User: A lone tyrosine stands out in a site otherwise free of aromatic rings on the Toprim domain of recombination protein RecR from Heliobacterium modesticaldum. What makes a 91-residue minibinder better against this surface?

The target is: AVICVVEEPRDVVAVEKTREYRGHYHVLHGALSPIEGVGPEQLRISQLMARLADPELKEVIVATNPTVEGEATAAYLARLIKPMGVKVTRIAHGLP

The starting binder is: GMGARIDAFEAAAPGMTRAEVERTFGELLRKSLNVVLRYERLKRRGRNYAAPERLIRKMIAMPKRLIRRNPGLKDFFDAFIDFFESVLEDQ

The predicted pose of the binder on its target:
Amino acid sequence: AVICVVEEPRDVVAVEKTREYRGHYHVLHGALSPIEGVGPEQLRISQLMARLADPELKEVIVATNPTVEGEATAAYLARLIKPMGVKVTRIAHGLP
Amino acid sequence: GMGARIDAFEAAAPGMTRAEVERTFGELLRKSLNVVLRYERLKRRGRNYAAPERLIRKMIAMPKRLIRRNPGLKDFFDAFIDFFESVLEDQ
Repeated sequence: AVICVVEEPRDVVAVEKTREYRGHYHVLHGALSPIEGVGPEQLRISQLMARLADPELKEVIVATNPTVEGEATAAYLARLIKPMGVKVTRIAHGLP
Repeated sequence: GMGARIDAFEAAAPGMTRAEVERTFGELLRKSLNVVLRYERLKRRGRNYAAPERLIRKMIAMPKRLIRRNPGLKDFFDAFIDFFESVLEDQ
């Protein structure tokens, strides 16, 4: 099983437009931003991690925006998730 | 249980290579996610969550002790410390 992680509900539409993914989504409702004071506790990261308790989940696709905040979020998630033996794939959306 | 798994990892970690620490902790981390689920469920229901909370606090404190002994592990463990701390702060 695969989960695609996005920053906001509207980003699901952007990923659907690629027609490359037909799986489940997890919406973080933001991105990490030290300048704005947004840390992991303010994002739906604990809920994402809880879904990884299911051993059938083999891959997480991180589709956060290609911004400083989105890349920081992707790096943070990769550091948390990869050690558990789950494949982490980074894709960017919003660019042709 | 999970507490014993955490203690066993801490005892073994000084003798491990970096790769072994990362792999073995990753396995421990994945098993600990059921503790997080139980903590959140109990807290949401207004039930006693002291036991899973204690385990989450061990998952914060143990890596901090390992970093004190080997500061080179900080770059690996910091994200997990942040994650478990965020679980305790989340409503």

Model: Every structure and outcome here is a computed prediction, with no binding measurements behind it. The binder meets the target through its second and fourth helices. Each step alters the current lead, the best design so far, which at first is the starting binder.

User: What does glycine 26 to serine do?

Model: It ranks far lower. Gly26, on the binder's second helix, grazes the target's Pro83 and Met84, and with serine the binder cannot be placed reliably. There may be too little room here for a side chain.

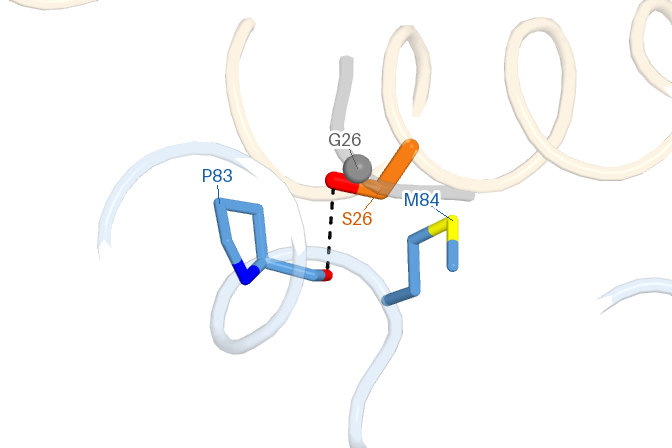
Glycine 26 to serine near target Pro83 and Met84, with the old residue gray, the new one orange and the target's residues blue. These views use one predicted model apiece and draw its polar contacts as dashes; the description keeps to bonds found in a majority of the models.

User: And arginine 30 to serine?

Model: This is predicted to destabilize the complex greatly. From the second helix, Arg30 hydrogen-bonds to the target's backbone at Leu52, Asp54 and Leu57 and rests against its Met84. Serine is probably too short to reach those backbone groups, and the variant's position is uncertain.

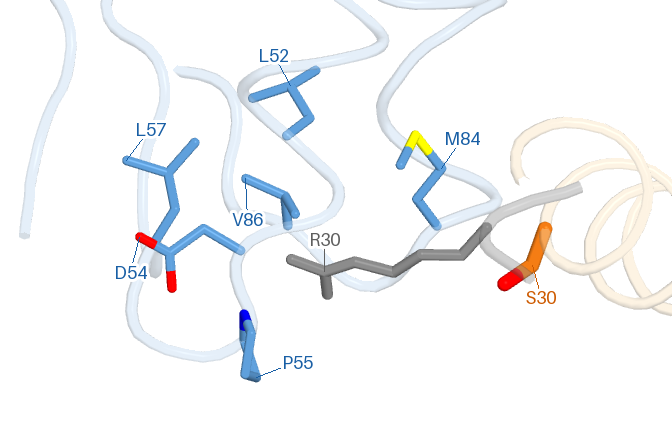
Arginine 30 to serine, with target Leu52, Asp54, Leu57 and Met84.

User: How about aspartate 82 to tryptophan?

Model: It is far superior by the score and becomes the current lead. Asp82, on the fourth helix, only brushes the target's Tyr76, whereas tryptophan lies against target Leu32, Pro40 and Tyr76. Its broad ring plausibly covers a nonpolar patch that a short, charged side chain suits poorly.

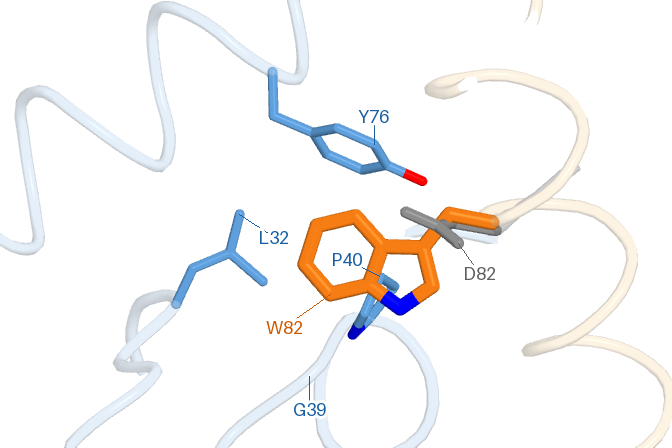
Aspartate 82 to tryptophan, with target Leu32, Gly39, Pro40 and Tyr76.

User: What about serine 86 to valine?

Model: That step ranks far below the current lead. Ser86, on the fourth helix, touches target Pro40 and Glu41, but valine keeps only Glu41. The binder also loses the hydrogen bond from its Glu40 to target Ser46, while its Ala79 gives up a backbone hydrogen bond to target Tyr76 and contact with target Arg79. The branched side chain may shift how the binder sits.

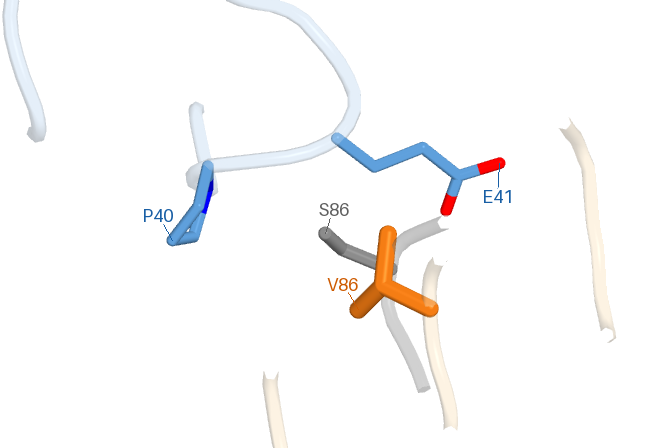
Serine 86 to valine, with target Pro40 and Glu41.

User: How does arginine 30 to tryptophan fare?

Model: By the score it is far inferior. In the current lead, Arg30 hydrogen-bonds to the target's backbone at Leu52, Asp54, Leu57 and Met84; with tryptophan, no dependable arrangement emerges. Taken with the serine result, this suggests that arginine's reach and hydrogen-bond donors matter more than bulk.

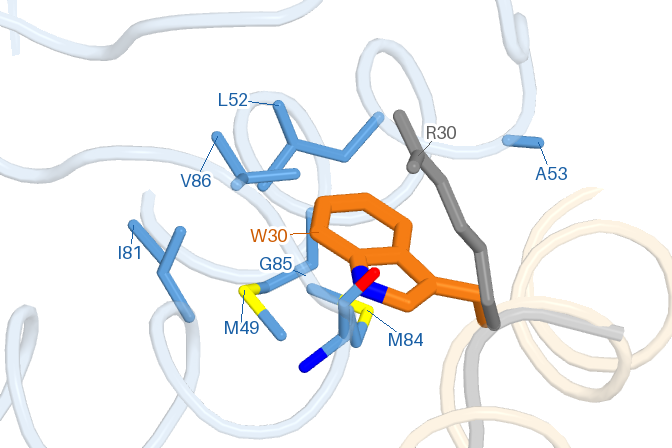
Arginine 30 to tryptophan, overlaid on the earlier design's pose, with target Met49, Leu52, Ala53 and Met84.

User: What follows from valine 87 to serine?

Model: A large destabilization is predicted. Val87, on the fourth helix, lightly touches target Ser46, and serine makes no lasting contact. The binder's Arg30 loses its hydrogen bonds to target Asp54 and Leu57, and its Phe80 parts from target Arg79. Valine may therefore help hold the binder in shape.

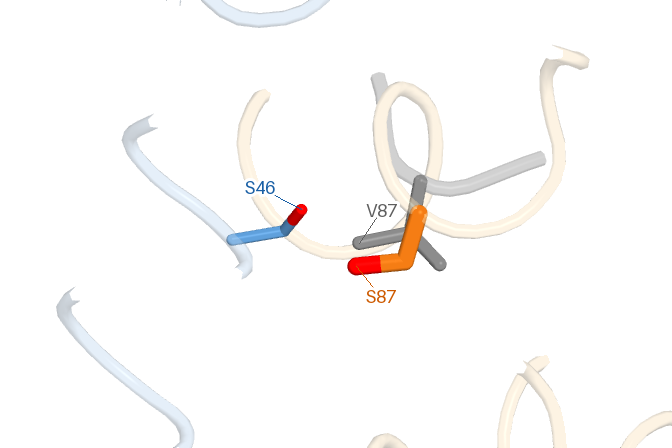
Valine 87 to serine, with target Ser46.

User: And glutamate 27 to proline?

Model: It ranks much lower. Either residue at this second-helix position only skims target Pro83, but with proline the binder's Phe76 loses its own contact with Pro83. Proline lacks the backbone hydrogen that a helix uses for bonding, so local distortion is a plausible cause.

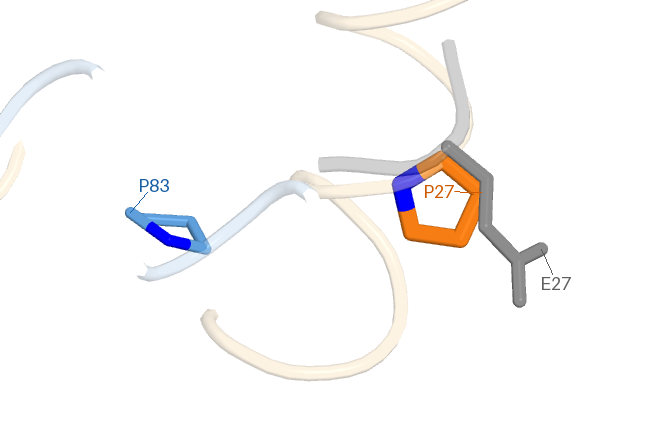
Glutamate 27 to proline, with target Pro83.

User: What happens with phenylalanine 76 to leucine?

Model: The variant is markedly inferior by the score. The binder's Phe76, on the fourth helix, leans on target Pro83, and with leucine the docking becomes uncertain. Aromatic rings often stack well against proline, which leucine may be unable to mimic.

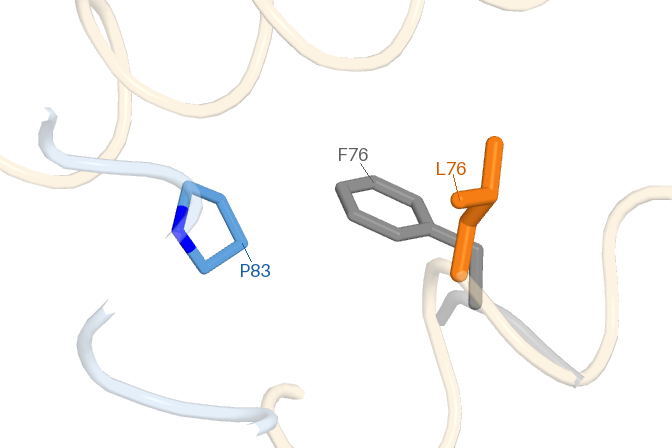
Binder phenylalanine 76 to leucine, with target Pro83.

User: How about leucine 33 to glutamine?

Model: This change is predicted to destabilize the complex strongly. Leu33, on the second helix, nestles among the target's Met49, Leu52, Ala53 and Met84, and glutamine retains only Met49. A polar amide probably fits badly in such a greasy hollow.

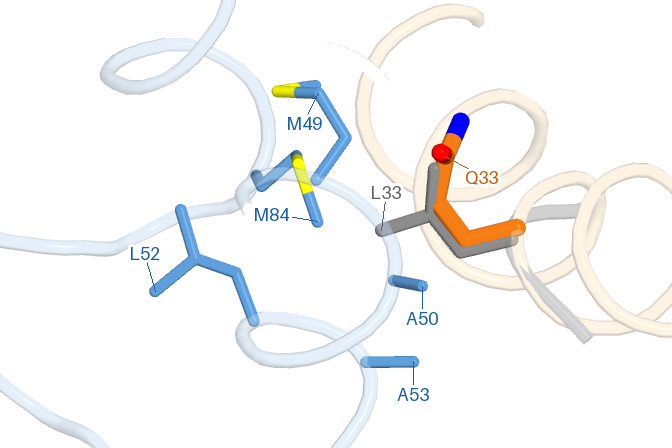
Leucine 33 to glutamine, with target Met49, Leu52, Ala53 and Met84.

User: What does leucine 29 to glutamate do?

Model: It falls far down the ranking. Leu29, a helical turn from the binder's Leu33, sits against target Met84, and the glutamate variant has no trustworthy placement. Burying a charge beside methionine is likely costly.

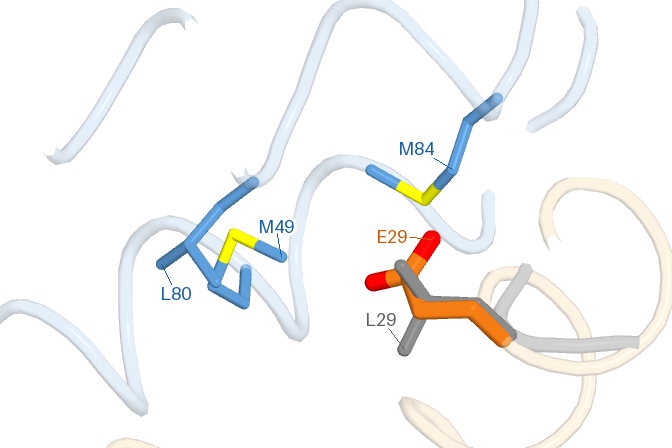
Leucine 29 to glutamate, overlaid on the earlier design's pose, with target Met49, Leu80 and Met84.

User: And leucine 33 to proline?

Model: The result is far inferior by the score. Proline holds none of leucine's contacts with target Met49, Leu52, Ala53 and Met84. The binder's Phe80 also leaves target Arg79, and its Phe83 leaves target Met49 and Leu80. New contacts, from binder Leu37 to target Gln47 and binder Asp90 to target Glu41, do not compensate. Proline probably vacates the hollow and bends the helix.

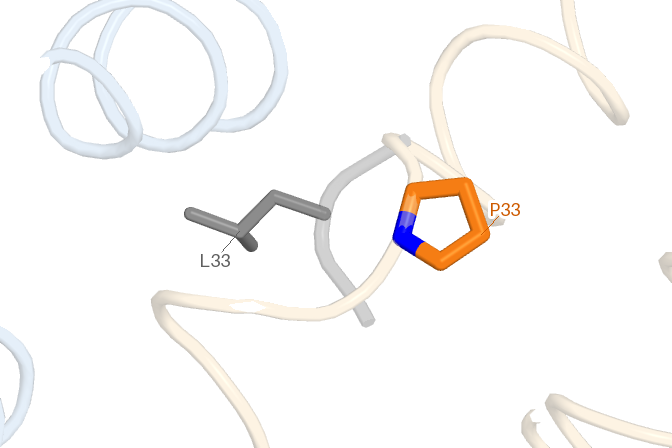
Leucine 33 to proline, with the old binder overlaid on the new pose and no target residue near enough to draw.

User: What about glutamate 89 to histidine?

Model: The ranking is essentially unchanged, so the current lead keeps glutamate. Glu89, at the end of the fourth helix, lies near the similarly charged target Glu41. Histidine removes that pairing but finds no steady contact, which suggests that the repulsion costs little.

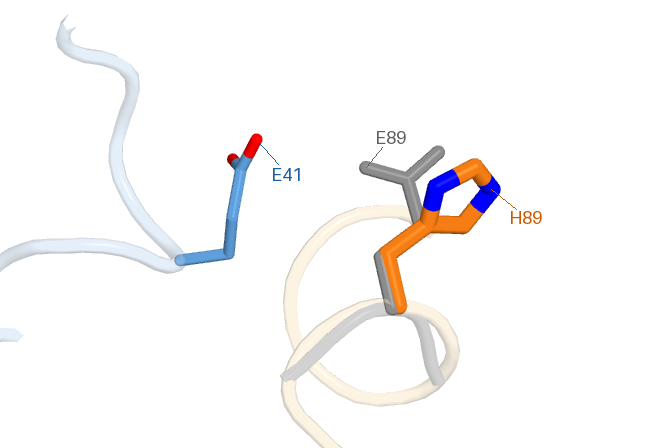
Glutamate 89 to histidine, with target Glu41.

User: How does phenylalanine 80 to serine fare?

Model: It ranks higher and joins Trp82 in the current lead. Phe80, on the fourth helix, presses against target Arg79, Leu80 and Pro83. Serine only just reaches Leu80, but the binder's Ala79 now settles onto that residue. Removing the ring may let the helix seat better, though the contacts alone do not establish this.

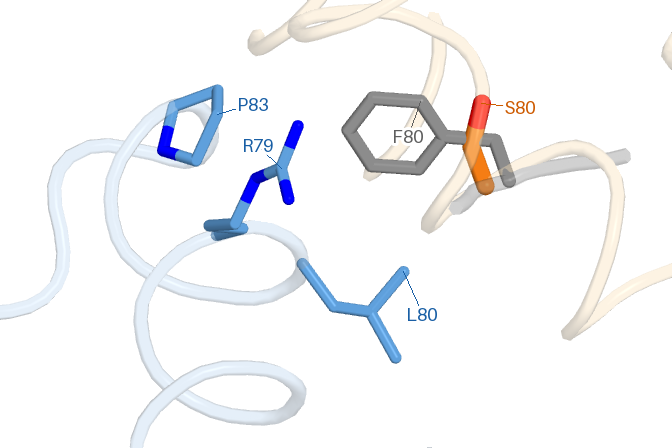
Binder phenylalanine 80 to serine, with target Arg79, Leu80 and Pro83.

User: And leucine 37 to isoleucine?

Model: This is predicted to stabilize the complex, and it is carried forward. Both side chains reach from the second helix to target Ala50, so the contacts do not explain the gain.

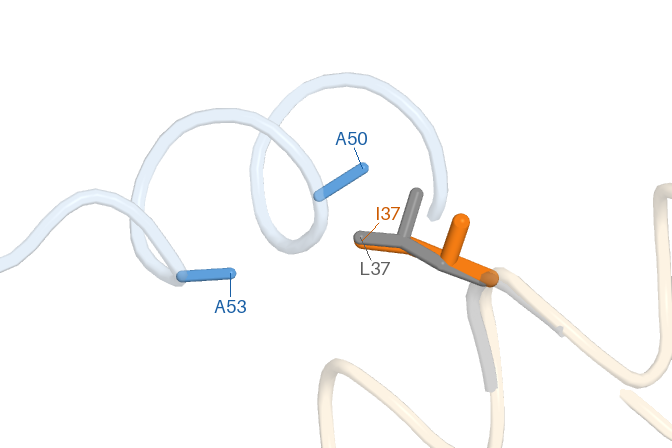
Leucine 37 to isoleucine, with target Ala50 and Ala53.

User: What happens with phenylalanine 83 to methionine?

Model: That variant ranks far lower. The binder's Phe83, on the fourth helix, spans target Ile45, Ser46, Met49 and Leu80. Methionine keeps Met49, Leu80 and the backbone hydrogen bond to target Tyr76, but loses Ile45 and Ser46. A slim, flexible chain apparently fills this space less well than a ring.

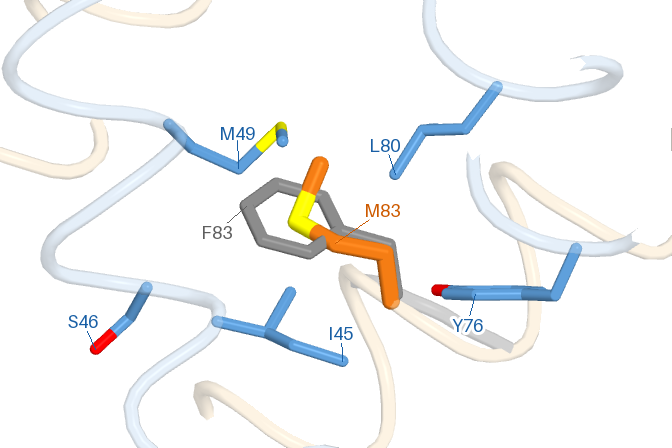
Phenylalanine 83 to methionine, with target Ile45, Ser46, Met49, Tyr76 and Leu80.

User: How about alanine 79 to proline?

Model: The two are about level by the score, and alanine stays. Both contact target Tyr76, Arg79 and Leu80 and make a backbone hydrogen bond to Tyr76. This spot on the fourth helix seems to accommodate proline.

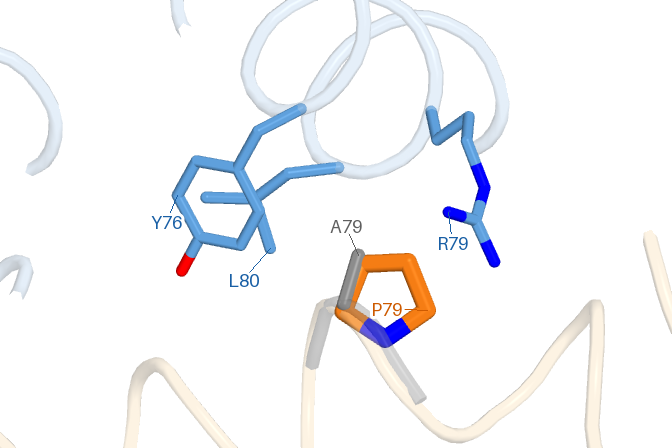
Binder alanine 79 to proline, with target Tyr76, Arg79 and Leu80.

User: What does leucine 29 to phenylalanine do?

Model: It is inferior by the score. Leucine touches target Met84, while phenylalanine also reaches target Met49 and Leu80, so lost contact is not the explanation. Together with the glutamate result, this suggests a preference for a nonpolar side chain of moderate size.

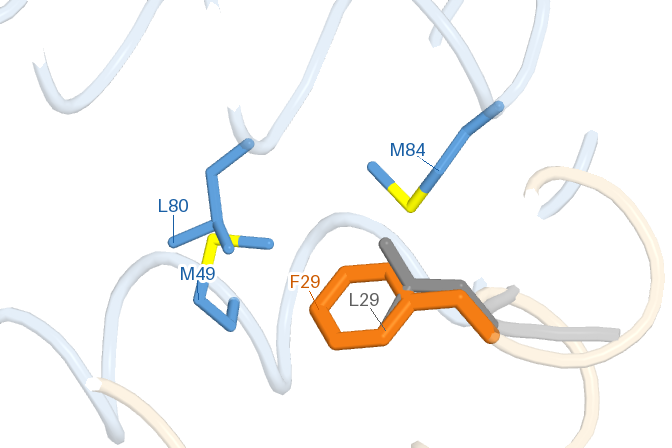
Leucine 29 to phenylalanine, with target Met49, Leu80 and Met84.

User: And serine 86 to methionine?

Model: The change is predicted to destabilize the complex. Methionine keeps serine's contacts with target Pro40 and Glu41 and adds target Ser46, which leaves the drop unexplained. Since valine also ranks lower, a small polar residue may suit this position.

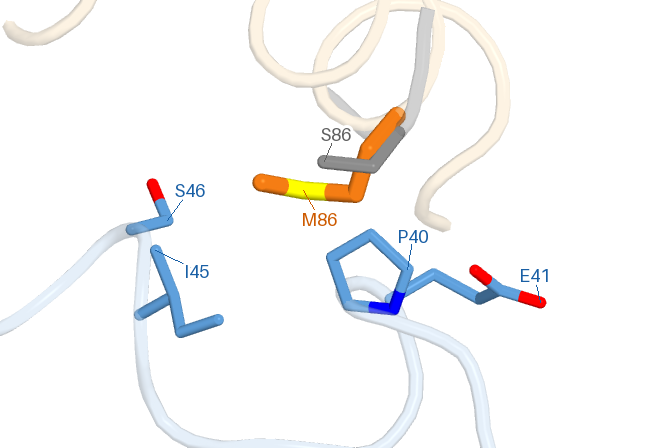
Serine 86 to methionine, with target Pro40, Glu41, Ile45 and Ser46.

User: Which design is best overall?

Model: It combines aspartate 82 to tryptophan, phenylalanine 80 to serine and leucine 37 to isoleucine. It ranks far above the start, and its interface is predicted with confidence.

Its sequence is: GMGARIDAFEAAAPGMTRAEVERTFGELLRKSLNVVIRYERLKRRGRNYAAPERLIRKMIAMPKRLIRRNPGLKDFFDASIWFFESVLEDQ

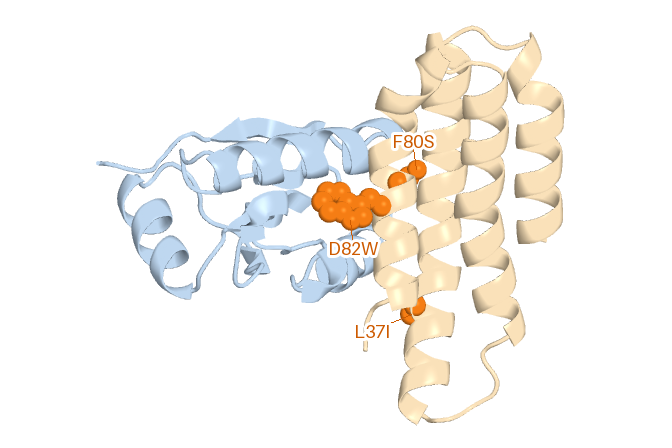
The final complex, with the target pale blue, the binder pale orange and the side chains that differ from the start as orange spheres.

User: So what does this target want from a binder?

Model: On the binder's second helix, the predictions favor Arg30 to hydrogen-bond with the target's backbone around Leu52 to Leu57, and Leu29 and Leu33 to cover the nonpolar surface around target Met49 and Met84. Isoleucine is preferred to leucine at position 37, against target Ala50, and binder Glu40 adds a hydrogen bond to target Ser46.

On the fourth helix, they favor well-placed aromatic rings: Phe76 against target Pro83, Trp82 across target Leu32, Pro40 and Tyr76, and Phe83 among target Ile45, Ser46, Met49 and Leu80. Smaller binder residues suit the positions around them, with alanine or proline at 79, serine at 80 and 86, and valine at 87.

The predictions disfavor charge at binder position 29, polarity at 33 or 87, proline at 27 or 33, and even a serine in place of Gly26. They also caution against bulk for its own sake, since larger side chains at 29, 80 and 86 touch more of the target yet rank lower.